Side-chain changes in a minibinder for the phosphocarrier protein NPr

The starting design was a helical minibinder of 69 residues that laid its second and third helices against a largely helical face of NPr, a bacterial phosphocarrier protein. All structures and effects on binding described here were computed by a predictive model, and none was measured.

The target sequence: MAKTTVTITNSLGMHARPAMAFVDTATGYNSSIKVVKDGQEVDGKSIMHLMMLAATKGTQLDIIADGDDADAAVAGLKDLVDRKFDEE

The starting binder sequence: DLFDYLDAIRSNEKGLTASEIMSLMKKLEDIYLFLKKNVKDKNPAYFIRARSGIDDAIDFLFDVWLAIQ

Folding the sequences together gives this model.
């Protein structure tokens, strides 16, 4: 199990395009992925559930991976978020 | 045709329930993942266009969902 904390820095937050990019990256890993905002946990491999977090710019999220590639998964997803989902 | 379907979603602004919106968003997610798995490598230009259209439709549905809460 691996965990990292990220901050949403792109201007529009977790709208459809970032959620799709997150899921694209997440589904490339075998680990289960969970995303947590303020104690609300969602499936990190579901576009709809990620959007329902309503994470805006400045929101902190925890990314939790459990599986054989969990360390790689949290590192890859953190890098994606830090790159502002390649939007900006 | 996918793009006719996407256009119909965006024009159907009346009478959508929260349940119908969530069902449509789930269908669009499934279509996207299918295209990524089966179409992206074979026709990347089509995939990029389809992704953009699905992106817009999902954001539209989410905005409607927020408005009826």

Along the binder's second helix, Met22 touched NPr's Met48 and Met52, and Met25 also met the target's Met48. Binder Glu29 lay against NPr's Ser46 and Ile47. Farther along, Tyr32 covered the target's Met20 and hydrogen bonded to its Asp24, which binder Lys36 also reached.

On the third helix, Arg51 and Asp55 sat near NPr's Arg17, while Asp59 hydrogen bonded to the target's His15 and the backbone of its Ala16. Binder Ile58, Phe62 and Trp65 formed a nonpolar ridge over NPr's Ala16, Met51 and Met52. Each mutant was made from the best binder up to that point, called the working design, and compared with it.

The first mutant carried Asp55→Ala, and the model found it far more likely to bind. The aspartate had rested against NPr's Arg17, and alanine kept that contact while also touching the target's Met20. Nearby, binder Arg51 lost its close approach to the like-charged Arg17 and formed a salt bridge with NPr's Asp24. Binder Glu29 gained a hydrogen bond to the target's Met48 backbone, and Tyr32 reached its Ile47. A small nonpolar side chain probably let both helices settle more comfortably. This mutant became the working design.

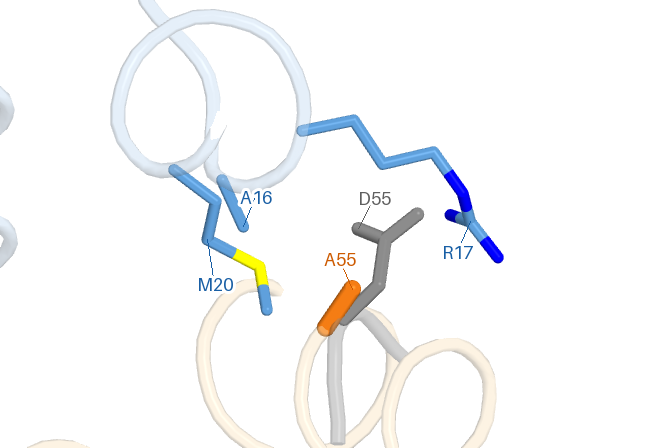
Asp55→Ala beside NPr's Ala16, Arg17 and Met20, with the old side chain in gray, the new one in orange and target residues in blue. Throughout, dashed lines are the polar contacts of just the one model drawn; the discussion ignores those that don't recur across predictions.

Glu29→Ile + Trp65→Phe left the predicted chance of binding about the same. Glutamate had hydrogen bonded to the backbone of NPr's Ile47 and Met48, and isoleucine instead made nonpolar contact with those residues. Phenylalanine met the target's Met52 as tryptophan had, while binder Arg51 lost its salt bridge. Hydrophobic contact may have made up for the missing polar bonds, though the two changes could not be judged separately. Neither was kept.

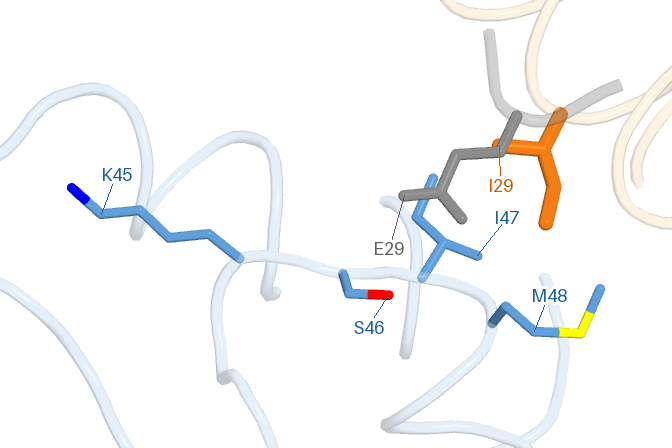
Glu29→Ile next to NPr's Ser46, Ile47 and Met48.

With Glu29→Tyr, the binder was far less likely to bind, by the model. Tyrosine gave up the backbone hydrogen bonds and, while still touching NPr's Ile47, lay against its Met20 and Val23. Binder Tyr32 lost the target's Ile47, Arg51 lost its Met20, and Met22 lost its Met52. The large ring seemed to make its new contacts at the expense of other binder residues.

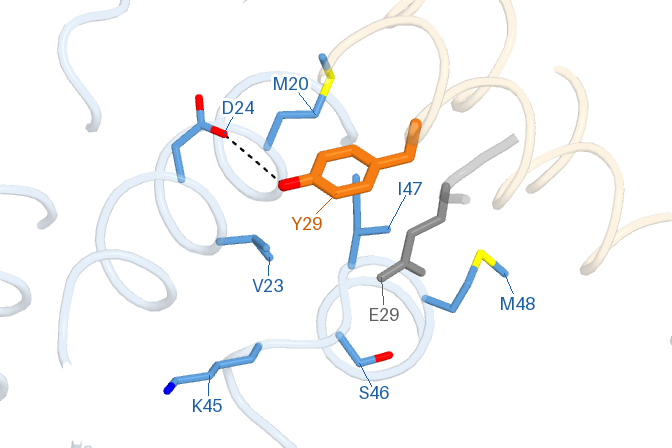
Glu29→Tyr among NPr's Met20, Val23, Ser46, Ile47 and Met48.

Arg51→Leu made binding less likely in the prediction. Leucine still lay against NPr's Met20, but it could not replace the salt bridge to the target's Asp24. Arginine probably suited this spot because it offered both a hydrocarbon stem for the methionine and a positive tip for the aspartate.

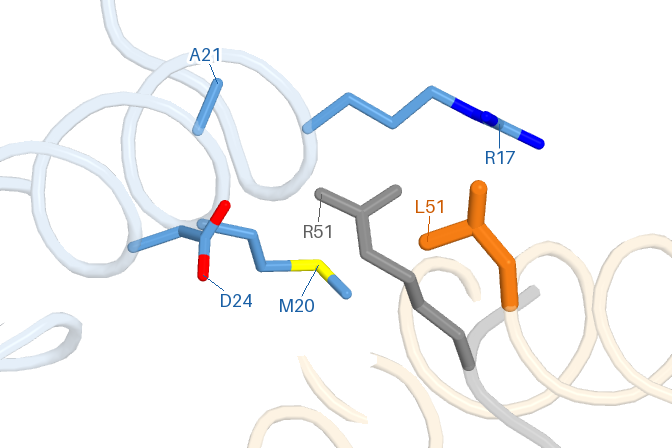
Arg51→Leu with NPr's Arg17, Met20, Ala21 and Asp24.

After Tyr32→Ile, the model saw little difference. Isoleucine retained the contact with NPr's Met20 but no longer reached its Ile47 or hydrogen bonded to its Asp24. Binder Glu29 also lost its bond to the target's Met48 backbone. That so much could go at no clear cost suggested that covering Met20 might be enough at this position. The working design kept its tyrosine.

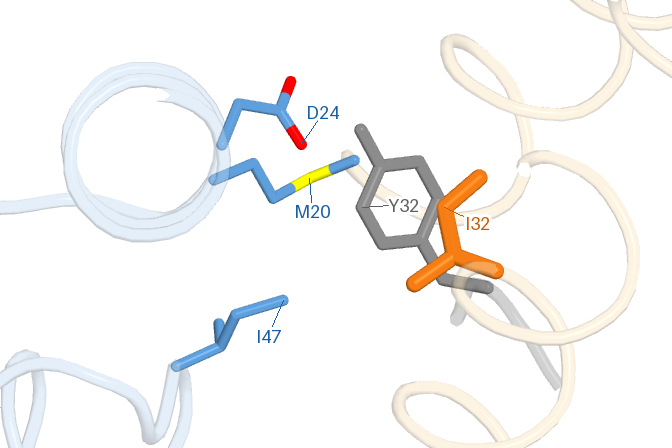
Tyr32→Ile facing NPr's Met20, Asp24 and Ile47.

Lys36→Arg gave a mutant that was more likely to bind, by the model, and it became the working design. Both side chains lay against NPr's Asp24, formed a salt bridge with it and hydrogen bonded to the target's Thr27. A new contact appeared elsewhere, between binder Ile54 and NPr's Met20. Arginine's broad, flat tip can pair well with a carboxylate, but the nearly unchanged contacts did not clearly explain the gain.

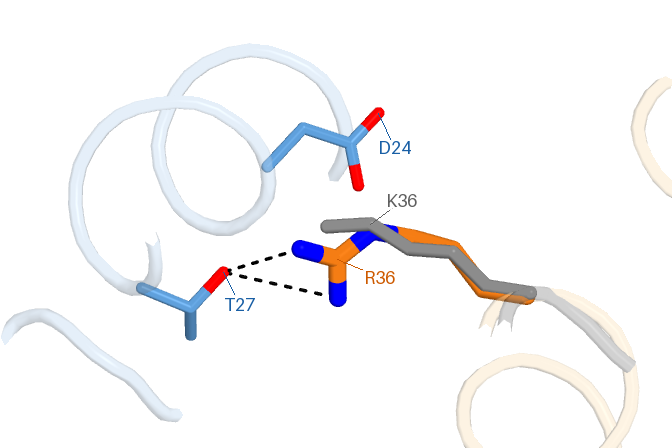
Lys36→Arg near NPr's Asp24 and Thr27.

For Glu29→Asn + Asp59→His, predicted binding became far less likely. The shorter asparagine touched NPr's Ile47 without making glutamate's backbone hydrogen bonds. Histidine only grazed the target's Ala16, losing the bonds to that residue's backbone and to NPr's His15. Binder Arg51 also lost its salt bridge. Each helix had given up a polar attachment, so the drop could not be assigned to either change alone.

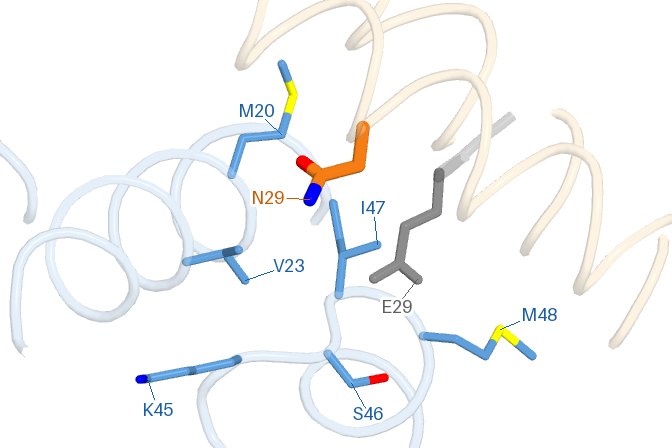
Glu29→Asn with NPr's Ser46, Ile47 and Met48 nearby.

Ser11→Lys left the modelled likelihood of binding essentially unchanged. This position lay on the binder's first helix, where neither side chain made lasting contact with NPr, so the added charge apparently had no partner. Serine stayed.

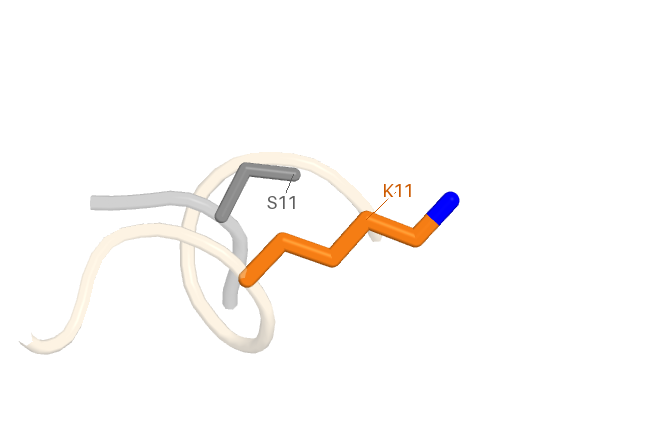
Ser11→Lys, with no target residue close enough to be drawn.

Glu29→His made the binder far less likely to bind in the model. Histidine touched NPr's Ile47 but lost its Ser46 and the backbone hydrogen bonds. Binder Tyr32 slipped off the target's Ile47, the Arg51 salt bridge broke, and new contacts from binder Arg36, Ile58 and Phe62 did not compensate. Since the mutant with isoleucine here had tolerated losing the same bonds, a poor fit of the ring was probably part of the cost.

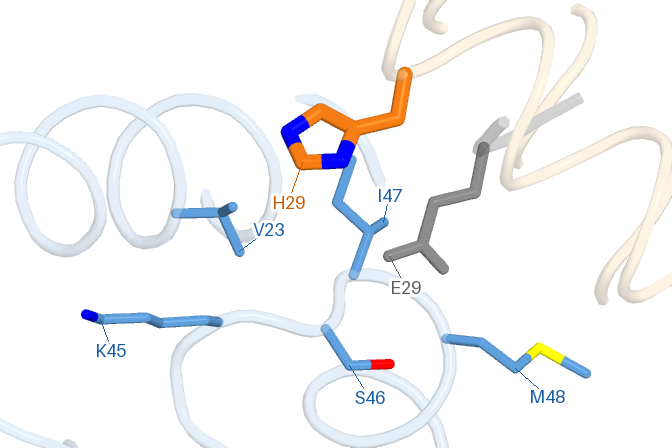
Glu29→His beside NPr's Val23, Ser46, Ile47 and Met48.

Ile58→Leu + Ile68→Gln raised the modelled likelihood of binding, and both changes entered the working design. Leucine covered NPr's Ala16 and Met51 as isoleucine had, while position 68, near the end of the third helix, had no regular partner on the target before or after. Elsewhere, binder Met25 reached NPr's Met51, Glu29 hydrogen bonded to its Ser46 and Arg36 to its Asp24 backbone, although Ile54 left its Met20. Leucine's different branching may have let the neighbouring helix sit more snugly, but neither change was tested alone.

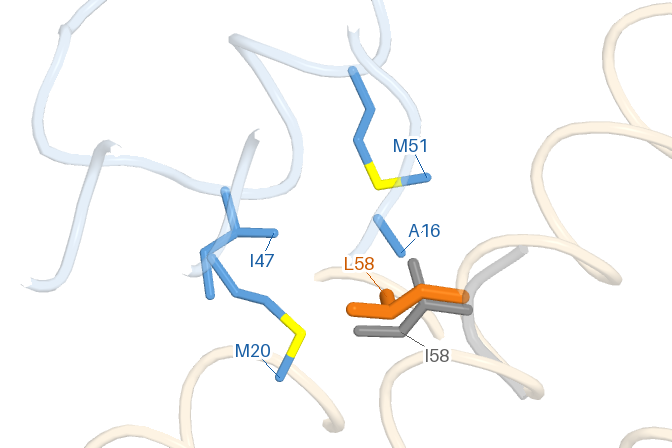
Ile58→Leu among NPr's Ala16, Met20, Ile47 and Met51.

The Met22→Lys mutant was about as likely to bind as the working design, by the model, and was set aside. By now the methionine only brushed NPr's Met48 and Met52, and lysine rested against the latter. Its long hydrocarbon stem could probably stand in for so loose a contact.

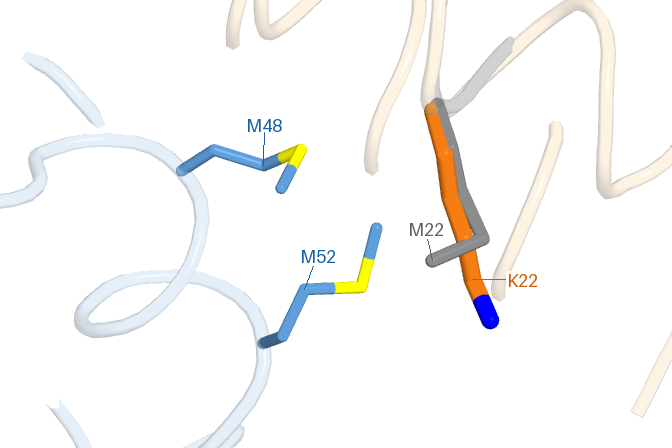
Met22→Lys next to NPr's Met48 and Met52.

Arg36→Pro + Ser52→Val lowered the predicted chance of binding. Proline lost arginine's salt bridge and hydrogen bond to NPr's Asp24, and valine could not make serine's hydrogen bond to the target's Arg17. The salt bridges from binder Arg51 to Asp24 and from binder Asp56 to Arg17 went too. The looser hold on both charged target residues probably mattered, and proline may also have disturbed the second helix, but the two changes' shares were unknown.

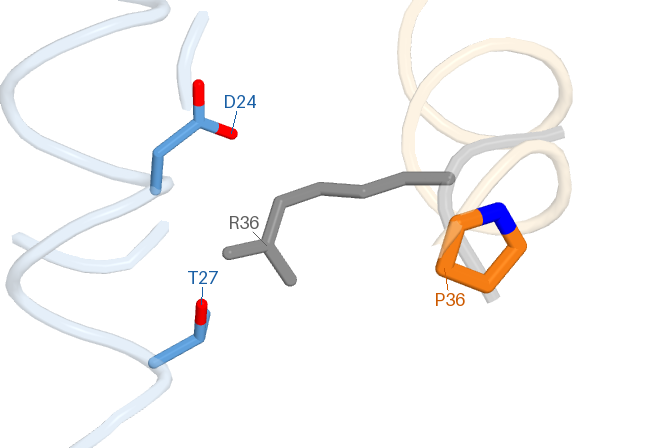
Arg36→Pro facing NPr's Asp24 and Thr27.

With Arg36→Val + Ala55→Asp, the model judged binding less likely. Valine scarcely reached NPr's Asp24. The aspartate formed a salt bridge with the target's Arg17 but lost alanine's contact with its Met20, while binder Ser52 and Asp56 lost their bonds to Arg17 and Arg51 lost its salt bridge. The new charge pair seemed a poor trade for the surrounding network, though either change could have contributed.

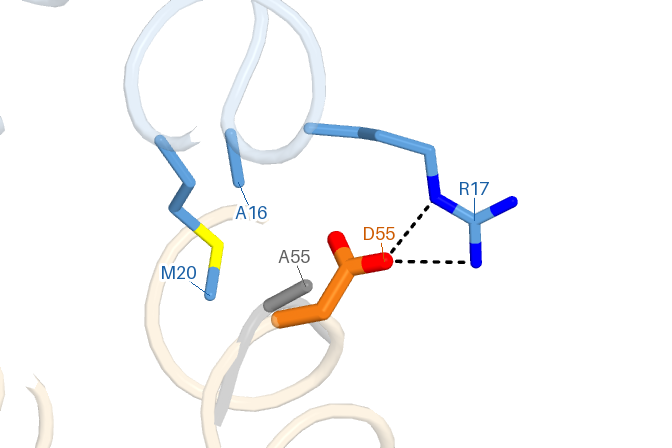
Ala55→Asp beside NPr's Ala16, Arg17 and Met20.

Asp59→Pro gave a binder far less likely to bind, according to the model. Proline still touched NPr's Ala16 but made no hydrogen bond to its backbone or to the target's His15. Binder Ser52 also lost its bond to NPr's Arg17, and Phe62 left the target's Ala54. The missing bonds were a plausible cause, perhaps along with strain from a proline inside the third helix.

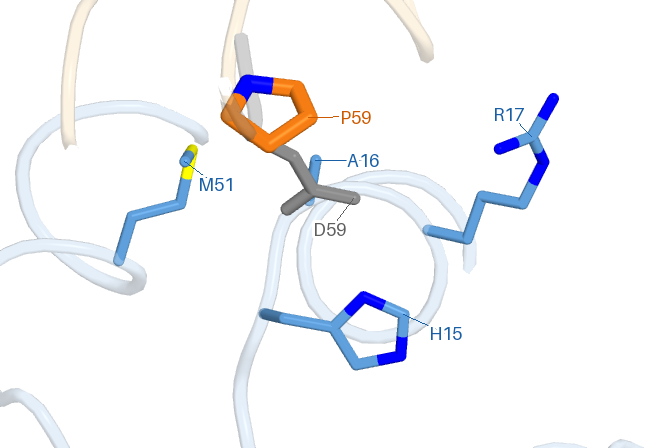
Asp59→Pro near NPr's His15, Ala16 and Arg17.

Arg36→Lys made no clear difference to predicted binding, and arginine stayed. Lysine kept the salt bridge and backbone hydrogen bond to NPr's Asp24 and added a bond to its Thr27. Arginine's earlier advantage did not reappear in this background, suggesting that a long, positive side chain mattered more than which one it was.

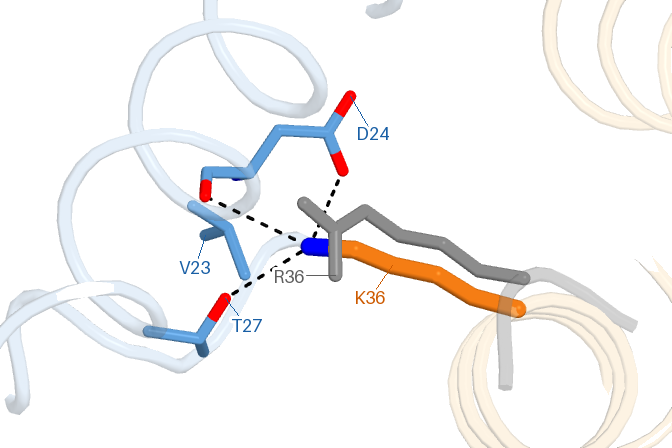
Arg36→Lys with NPr's Val23, Asp24 and Thr27.

For Glu13→Ala, the computed likelihood of binding held steady. Neither side chain at this binder loop position kept contact with NPr. Binder Met25 came off the target's Met52 and Leu58 off its Ala16, at no evident cost. The change was not carried forward.

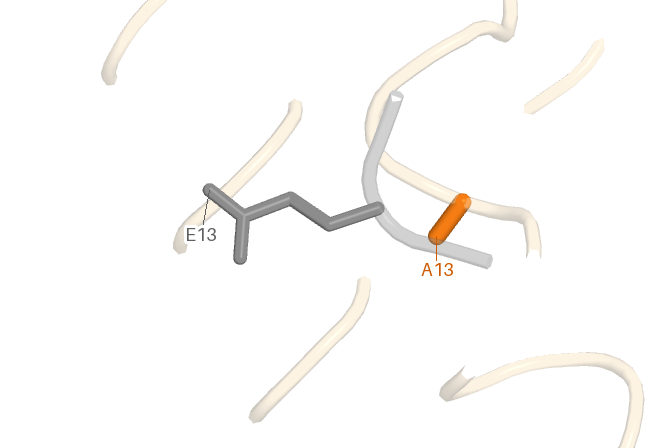
Glu13→Ala, with no NPr residue near enough to appear.

Met25→Trp + Glu29→Phe was far less likely to bind, by the model. Tryptophan covered NPr's Met48, Met51 and Met52 just as methionine had. Phenylalanine lost glutamate's hydrogen bonds and lay against the target's Met20, Val23 and Ile47, while binder Tyr32 and Arg51 lost contacts on that same patch. The resemblance to Glu29→Tyr pointed to the ring at position 29, though a cost from tryptophan could not be excluded.

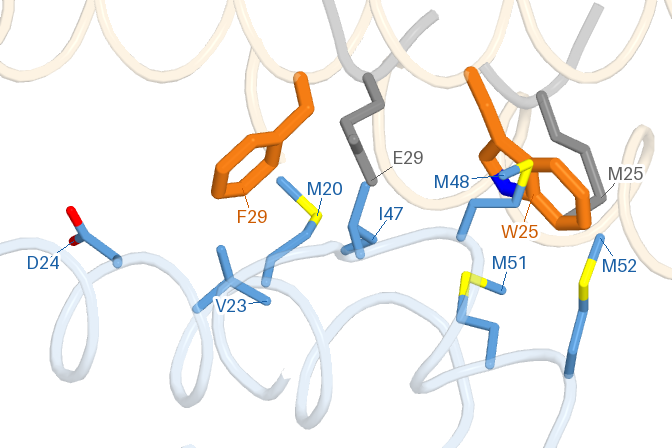
Met25→Trp + Glu29→Phe among NPr's Met20, Val23, Ile47, Met48, Met51 and Met52.

After Asp59→Leu, the predicted chance of binding fell sharply. Leucine only skimmed NPr's His15 and Ala16, where aspartate had hydrogen bonded to both. Because leucine is comfortable in a helix, this result suggested that losing those bonds was costly even without proline's backbone strain.

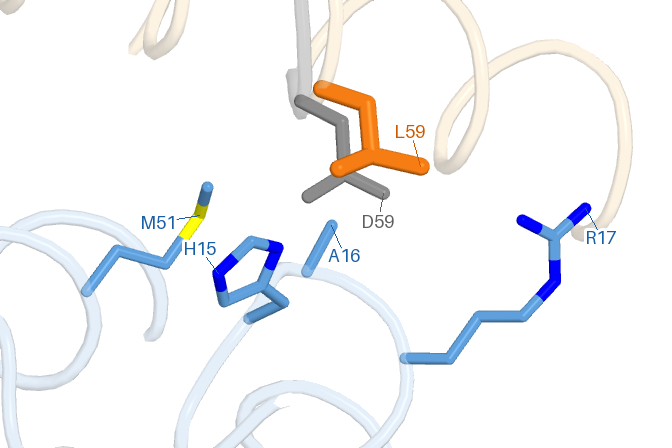
Asp59→Leu facing NPr's His15, Ala16 and Arg17.

Asp1→Ser left the binder about equally likely to bind in the model. Neither residue at the binder's N-terminus engaged the target consistently, and the aspartate was retained.

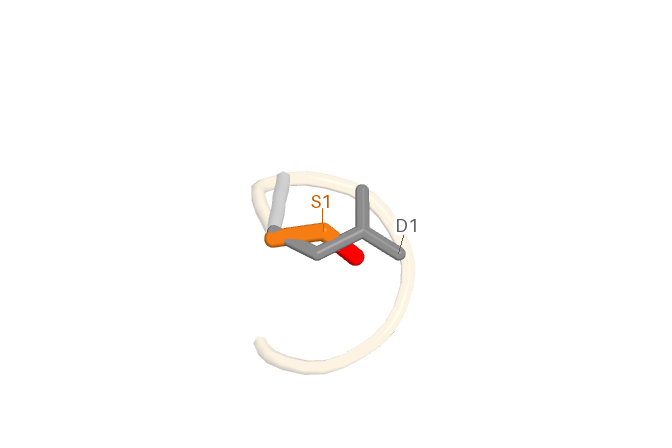
Asp1→Ser, with no target residue close enough to show.

The best design overall carried Lys36→Arg + Asp55→Ala + Ile58→Leu + Ile68→Gln. By the model, it was far more likely to bind than the starting design, and its interface was predicted with confidence.

The final binder sequence: DLFDYLDAIRSNEKGLTASEIMSLMKKLEDIYLFLRKNVKDKNPAYFIRARSGIADALDFLFDVWLAQQ

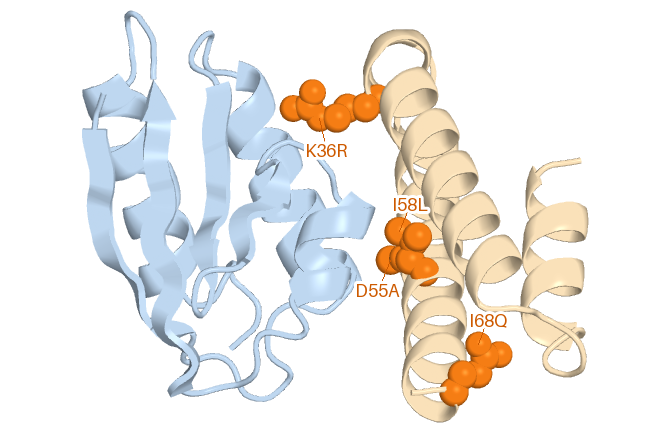
The final complex, with NPr in pale blue, the binder in pale orange and the side chains that differ from the start as orange spheres.

Taken together, the predictions favored two acidic anchors bonded to NPr's backbone: binder Asp59 at the target's His15 and Ala16, and binder Glu29 at its Ser46, Ile47 and Met48. Both sat where a target helix begins, a place where exposed backbone amides generally welcome a carboxylate. Every mutant lacking Asp59 fared far worse. So did those with a ring or asparagine at position 29, although isoleucine was tolerated there alongside Trp65→Phe.

Around NPr's Asp24, the predictions favored long, positive binder side chains, with arginine at 51 and arginine or lysine at 36. They preferred alanine to aspartate at 55, leaving binder Ser52 and Asp56 to engage the target's Arg17. NPr's methionine-rich surface was covered by hydrophobic side chains at binder positions 25, 32, 58, 62 and 65, with some freedom of shape at 32 and 65, while changes at 1, 11, 13 and 22 mattered little. The things to avoid, by the model, were replacing Asp59, putting a ring at 29, removing the positive charges facing NPr's Asp24 and, probably, placing proline in either contacting helix.